# Substitutions in a minibinder against a Coriobacteriales PLP-dependent transferase

The target was a PLP-dependent transferase from Coriobacteriales.

Target sequence: MTVSNDNNLGPLLPAGGGGPSLSALAALRRETDVAVWRRVSDVAQTCAKYLTCHPAVLAVRYPGLTTDASYQEASCTLEGGFGPLVDVCLARDGSWMRYDARHAIGDAREEVLRLERALGTL

Starting binder sequence: SKKEERARKIAERAAERFKDFFKNEEEAEEIAKIFVDIIKEFKEEGFEKLEEFVENYFNSAEKSGLSDEEIVEKGPKYFAVAEEILNQ

The predicted pose of the binder on its target:
């Protein structure tokens, strides 16, 4: 059993909070094919938009959201998309989780459905 | 039309679930109008997923301890995003 039984929420894994690091995203971007980066960024963007509206979610950190503190810097420094990493603060206990679109098993619609099912178990 | 009739029934069910959270009839009526507008744009094959989202919304809101005001405020936004994503 992992230490994180109560954080086993399908595609969501424990995170430290504070949102995805722009320097880490830049490093990931350099390692990632342009088309792949576009695809995972589009999936993450859609998932982030959905998560900001979800009642089980207190807060979302994703640099592609215009309301995120990192948006302005990210829009100037990340090319081709804002990356695959979405951080989510759960309402139940204030803990932070991370969605990583690099592990998507379907398109954005299917990933939103996976997130909906995971969050519905809370 | 058949689509409008199905949308109305779904909106009525959602409004029934909302009525315990609304502070006044005006807020409830406004939310019902928003649901009808959102649901009218759903393709028929998406209606079962929409019904699932309605049930999930209220269950999640209750478990998360949202206040009545938060439930009323978040609902239309959640369903608008659900429509946009699922109705593509």
């Amino acid at each position: 059993m992992t230490v994180s039984n109560d954080n086993n929420l399908g595609p969501l894994l424990p995170a430290g909070g504070g949102g995805p690091s722009l320097s880490a995203l830049a490093a990931l971007r350099r390692e990632t094919d342009v088309a792949v980066w576009r695809r995972v960024s589009d999936v993450a963007q859609t998932c982030a938009k959905y998560l900001t509206c979800h009642p089980a979610v207190l807060a979302v950190r994703y640099p592609g959201l215009t309301t995120d503190a990192s948006y302005q810097e990210a829009s100037c420094t990340l090319e081709g998309g804002f990356g695959p990493l979405v951080d989510v603060c759960l309402a139940r206990d204030g803990s932070w989780m991370r969605y990583d679109a690099r592990h998507a098993i379907g398109d954005a619609r299917e990933e939103v459905l996976r997130l909906e099912r995971a969050l519905g178990t809370l | 039309s058949k689509k409008e009739e199905r949308a109305r029934k779904i909106a009525e069910r959602a409004a029934e679930r909302f009525k315990d959270f609304f502070k006044n009839e005006e807020e409830a009526e406004e939310i019902a109008k928003i649901f009808v507008d959102i649901i009218k744009e759903f393709k028929e094959e998406g209606f079962e997923k929409l019904e699932e989202f309605v049930e999930n919304y209220f269950n999640s809101a209750e478990k998360s301890g949202l206040s009545d005001e938060e439930i009323v405020e978040k609902g239309p936004k959640y369903f608008a995003v659900a429509e946009e994503i699922l109705n593509q």

All structures and binding changes described here were computed predictions, not experimental observations.

## K49L

K49L was predicted to make the binder far superior to the starting design. The lysine, on binder helix 3, had rested against target L113 with its positive charge close to target R117. Leucine kept the L113 contact, and probably helped by removing the repulsion while giving that hydrophobic residue a better-matched partner. This mutant became the best design so far.

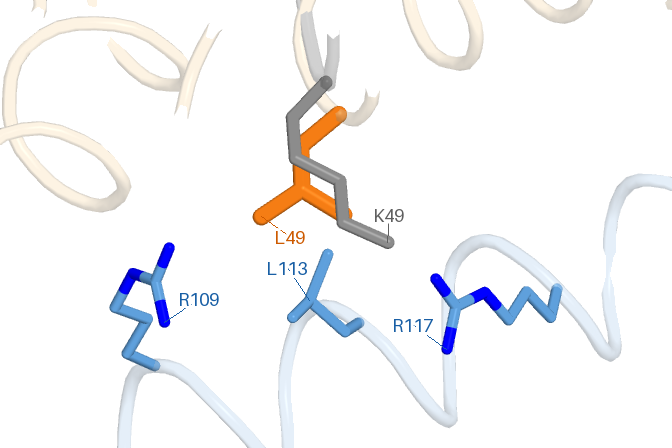
K49L beside target R109, L113 and R117, with the old side chain in gray, the new one in orange and target residues in blue. Only one of the repeated predictions is pictured each time, with dashes for its possible hydrogen bonds; some don't hold up in repeat predictions, and the text doesn't count them.

## E52A and K63V

The modelled effect of E52A and K63V, judged against the best design so far, was a large reduction in binding. Binder E52 had formed a salt bridge with target R117, whereas alanine only grazed target E116. Binder K63 had lain against target L122, which the shorter valine hardly reached. Either loss could have been responsible, and both substitutions were dropped.

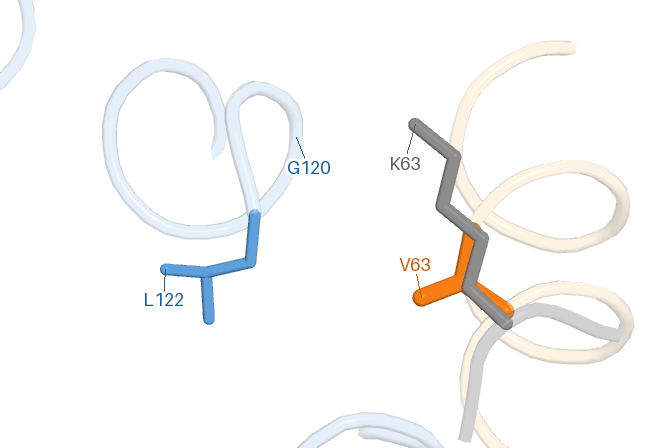
K63V with target G120 and L122.

## F22I, E27K and V54L

With F22I, E27K and V54L in place, the binder was expected to bind better, and all three were carried forward. These positions, in a loop, helix 2 and helix 3 respectively, made no stable target contact before or after. Elsewhere, binder V81 gained a contact with target K49, and binder A61 lost one with target P55. The helices may have settled differently, but the contacts did not explain the gain.

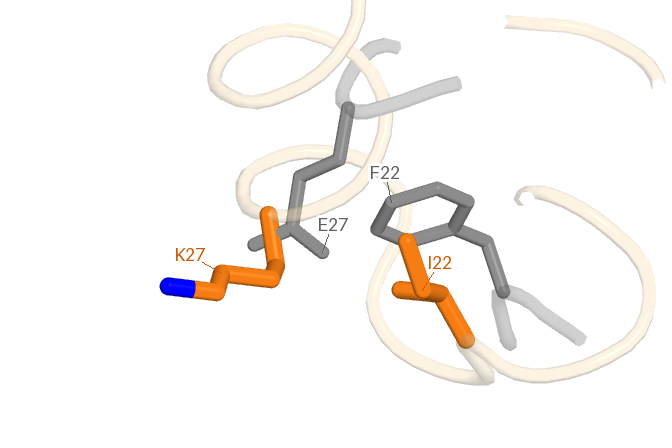
F22I and E27K, with no target residue near enough to draw.

## R6K, L49A and L54A

In predicted binding, R6K, L49A and L54A left the binder far inferior to the best design so far. Alanine at binder position 49 no longer reached target L113, and binder Y78 and V81 lost contacts with target C53 and K49, respectively. Positions 6, on helix 1, and 54 stayed off the interface. Trimming two leucines plausibly cost packing both against the target and within the binder. The set was discarded.

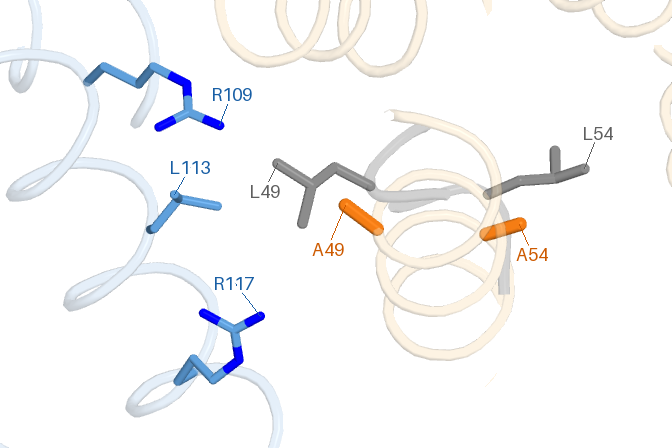
L49A and L54A with target R109, L113 and R117.

## L49I, E70Q and V81L

The computed effect of L49I, E70Q and V81L was a reduction in binding, so none was kept. Isoleucine, which branches closer to the backbone than leucine, only brushed target L113. On helix 4, binder L81 retained target K49 and C53 but lost target Y50, while position 70 remained out of contact. The poorer fit at binder position 49 was a plausible cause, though it was not isolated.

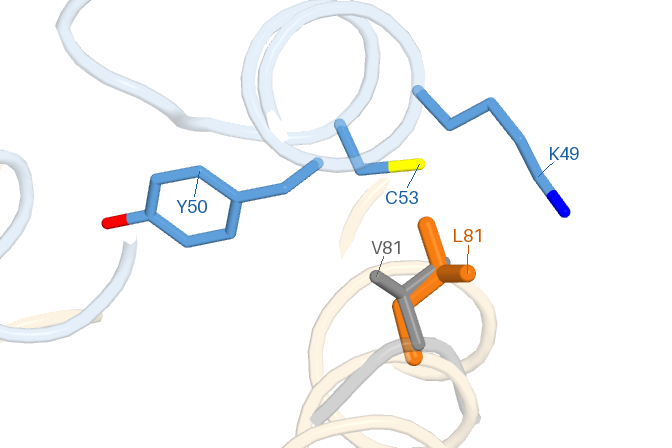
V81L with target K49, Y50 and C53.

## Y57W, E84D and I85W

Carrying Y57W, E84D and I85W, the binder was predicted to bind far worse, and was set aside. Previously, binder Y57 on helix 3 had touched target P55, while on helix 4 E84 had paired with target K49 and I85 had nestled against target T46 and V112. The mutant could not be placed reliably, so its contacts were unknown. Crowding by the tryptophans and the shorter reach of aspartate were both possible explanations.

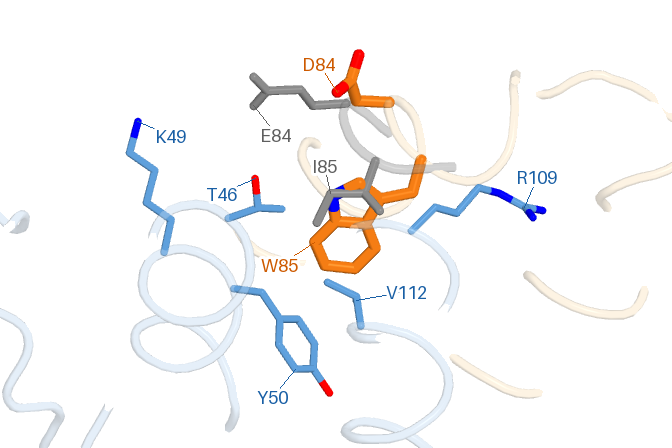
I85W and E84D with target T46, K49, Y50, R109 and V112.

## I31L and Y57F

I31L and Y57F made the binder superior to the best design so far in modelled binding, and both were retained. Phenylalanine kept the ring contact with target P55, and binder K74 gained hydrogen bonds to the backbone of target H54 and V57. Position 31, on helix 2, made no lasting target contact. Either removing the hydroxyl or repacking helix 2 might have seated the binder better against this target loop.

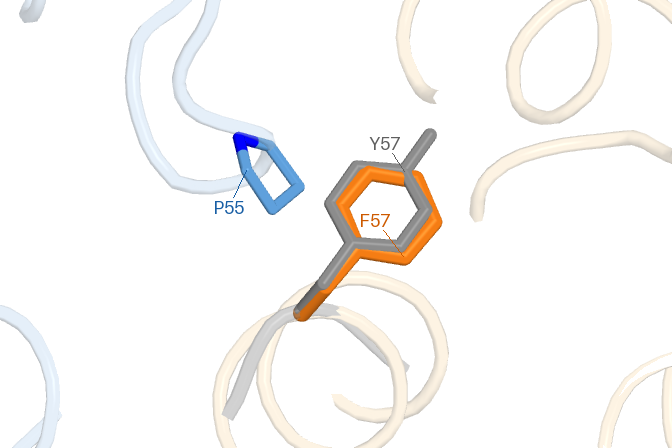
Y57F with target P55.

## E52D and L86Y

The predicted effect of E52D and L86Y was a large loss of binding, and neither was adopted. Aspartate kept the charge but, one methylene shorter, lost the salt bridge to target R117. Near the end of helix 4, tyrosine gave up the leucine's contact with target L113 and found no replacement. Binder L49 and I85 also came away from target L113 and T46, respectively, suggesting a wider disturbance.

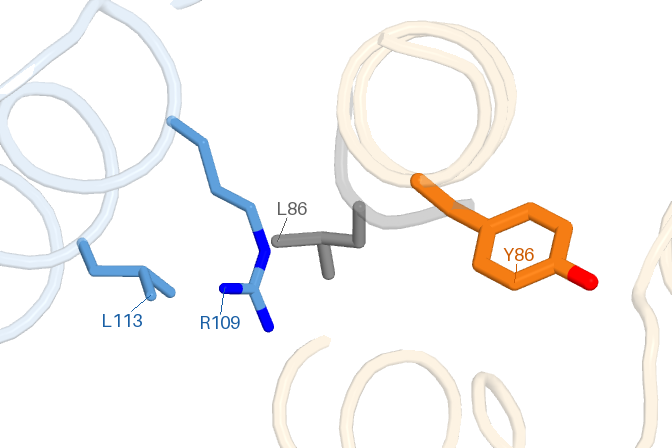
L86Y with target R109 and L113.

## F53R and E84K

With F53R and E84K, the binder was expected to bind far worse, and the pair was dropped. On helix 3, arginine formed a salt bridge with target E116 but lost the phenylalanine's contact with target L113. Reversing the charge at binder position 84 broke the salt bridge to target K49 and may have introduced repulsion. The new ion pair apparently did not make up for what was lost.

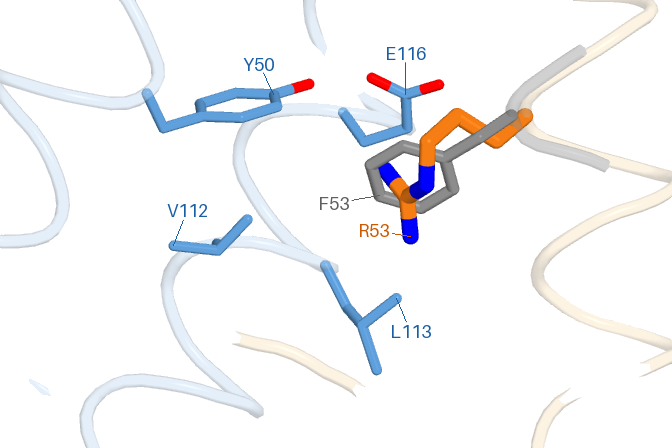
F53R with target Y50, V112, L113 and E116.

## F53L and V81L

In computed binding, F53L and V81L made the binder superior to the best design so far, and both were carried forward. Binder L53 kept target E116 but released target L113, while L81 touched target K49 and C53 instead of K49 and Y50. Binder Y78 exchanged its packing against target C53 for target Y50 and E116, and binder L86 replaced I85 against target R109. The smaller residue at binder position 53 may have let Y78 settle, although neither substitution was tested alone.

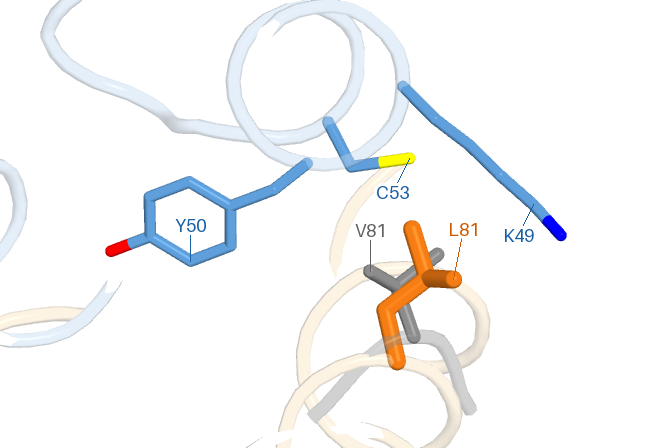
V81L alongside target K49, Y50 and C53.

## K63H and Q88Y

The modelled effect of K63H and Q88Y was about neutral, leaving the best design so far unchanged. Histidine preserved both the lysine's packing against target L122 and its hydrogen bond to that residue's backbone. At the binder's C terminus, tyrosine leaned on target R109 as glutamine had. Each replacement seemed to do much the same job as its predecessor.

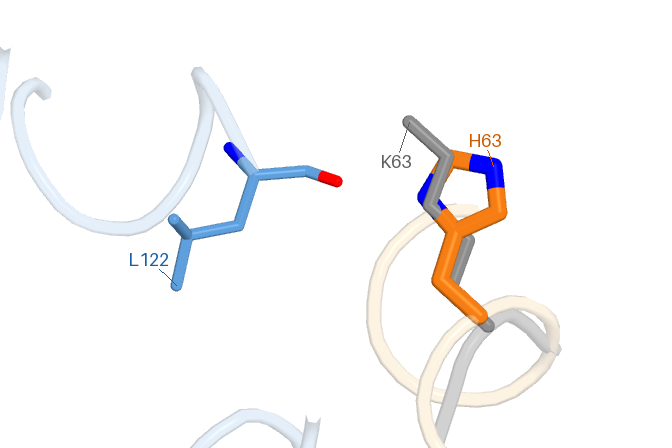
K63H with target L122.

## K27E

With K27E in place, the binder was predicted to bind about the same, and K27 stayed. Neither side chain at this helix 2 position held a target contact. This single reversion suggested that the earlier gain from F22I, E27K and V54L had owed little to the charge change.

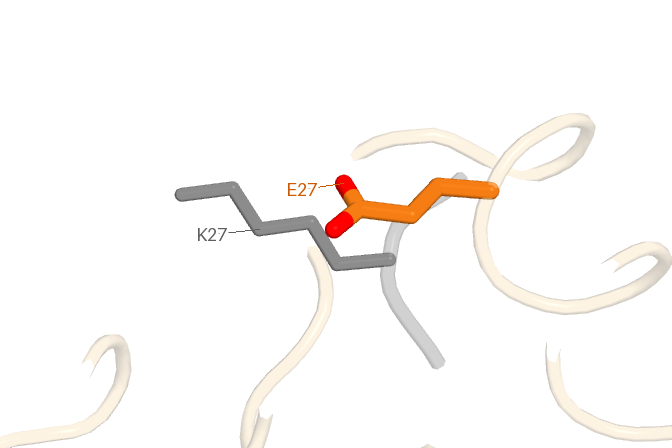
K27E, with the old binder laid onto the new pose and no target residue near enough to draw.

## I38V, F57Y and Y78F

I38V, F57Y and Y78F left predicted binding on par with the best design so far, and were not kept. Position 38, on helix 2, lay off the interface, and binder Y57 still met target P55. Binder F78 lost target P55 and E116, including the hydrogen bond to the latter, but packed against target Y50, C53 and H54. The hydroxyl at position 78 thus looked dispensable, unless the other substitutions compensated.

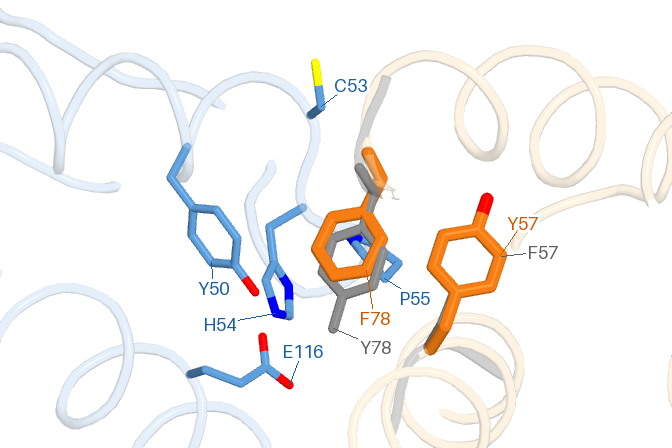
Y78F and F57Y with target Y50, C53, H54, P55 and E116.

## A61W, Y78W and L86M

The computed effect of A61W, Y78W and L86M was a large reduction in binding, and all three were discarded. Binder W78 hydrogen-bonded to target Y50 and touched target C53, but lost target H54, P55 and E116. Binder M86 still touched target R109, but lost the backbone hydrogen bond to it and the packing against target V112 and L113. On helix 3, W61 only skimmed target P55, as alanine had. The losses at positions 78 and 86 seemed the likeliest causes.

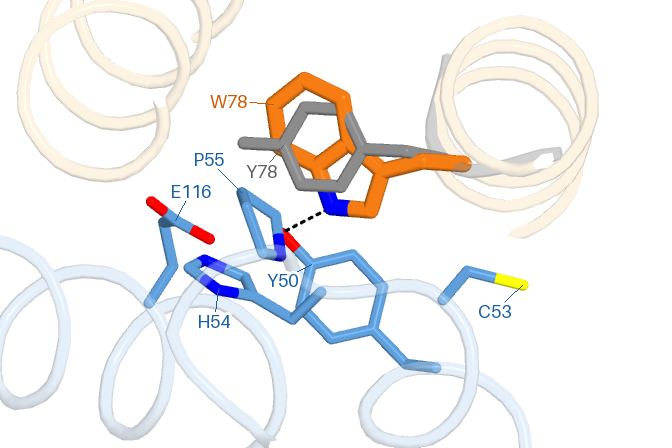
Y78W with target Y50, C53, H54, P55 and E116.

## F57Q

With F57Q alone, the binder was expected to bind far worse, so phenylalanine stayed. Glutamine still touched target P55, while binder Y78 gained a hydrogen bond to target Y50 and lost packing against target E116. The kind of contact probably mattered: an aromatic face stacks well on proline, and a flexible polar amide is a poor substitute.

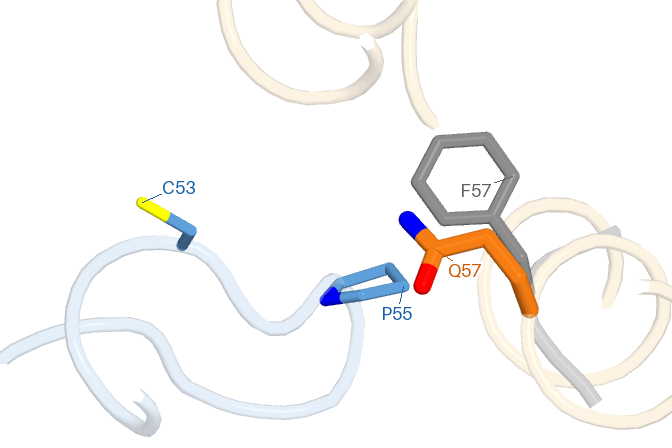
F57Q with target C53 and P55.

## L53F and F57Y

L53F and F57Y, both returns to starting residues, made the binder far inferior to the best design so far in modelled binding, and were dropped. Binder F53 regained target L113 and Y57 kept target P55, but binder Y78 lost target Y50 and binder L86 lost packing against target R109 and V112. Since F57Y had been tolerated alongside I38V and Y78F, the extra bulk at position 53 was the stronger suspect, though unproven.

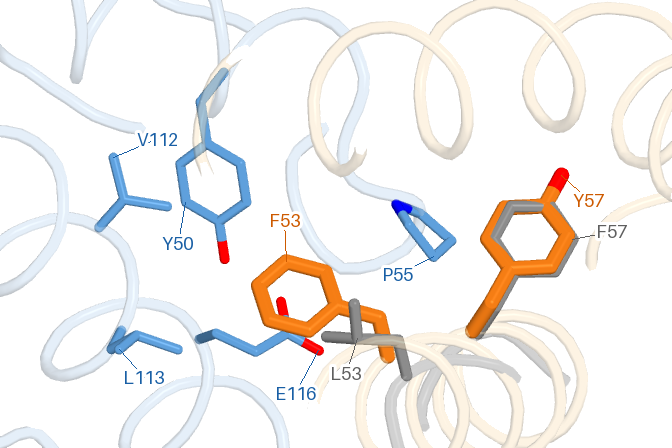
L53F and F57Y with target Y50, P55, V112, L113 and E116.

## K63F and L86E

The predicted effect of K63F and L86E was a large reduction in binding, and neither was kept. No dependable pose emerged, so the new contacts could not be read. Phenylalanine's side chain could not have donated the lysine's hydrogen bond to the backbone of target L122, and glutamate would have put a charge where leucine had covered the hydrophobic target V112 and L113.

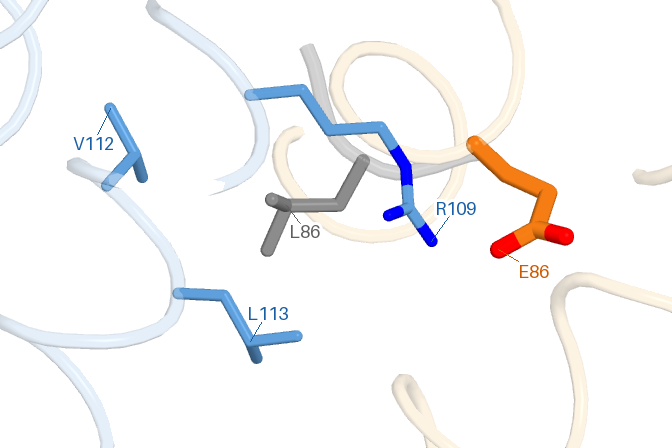
L86E, with the mutant laid onto the earlier design's pose, beside target R109, V112 and L113.

## The best design overall

The best design came from the F53L and V81L mutant, which also carried F22I, E27K, I31L, K49L, V54L and Y57F. It was predicted to bind far better than the start, through a confidently modelled interface.

Final binder sequence: SKKEERARKIAERAAERFKDFIKNEEKAEELAKIFVDIIKEFKEEGFELLEELLENFFNSAEKSGLSDEEIVEKGPKYFALAEEILNQ

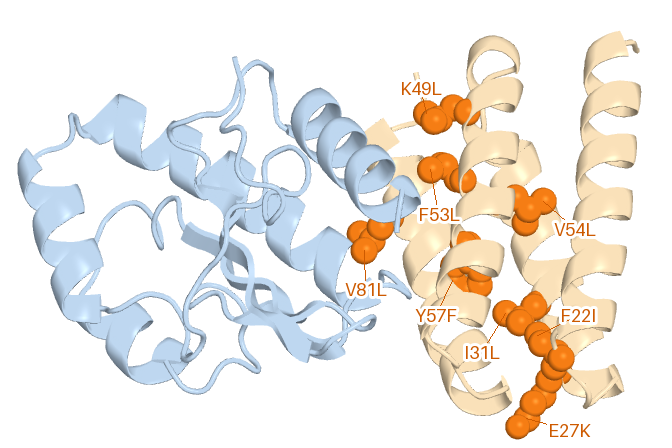
The whole final complex, with the target in pale blue, the binder in pale orange and side chains that differ from the start as orange spheres.

## What this target wanted from a binder

Binder helices 3 and 4 carried the interface. Around target Y50 and P55, the predictions favored aromatic rings: phenylalanine at binder position 57, and tyrosine or phenylalanine at 78. Binder K63, S64 and K74 added hydrogen bonds to the backbone of target loops.

Along the target helices, they favored medium-sized aliphatic side chains, with leucine at binder positions 49, 53, 81 and 86 and isoleucine at 85. Binder L49 was not among the final contacts, so its value may have lain partly in removing a positive charge. Glutamate at binder position 52 had both the charge and the reach to pair with target R117.

The clearest things to avoid, from single substitutions, were lysine at binder position 49 and glutamine at 57. Combined substitutions also argued, less directly, against shortening binder L49 or E52, reversing the charge at 84, placing tryptophan at 78 or 85, or replacing L86.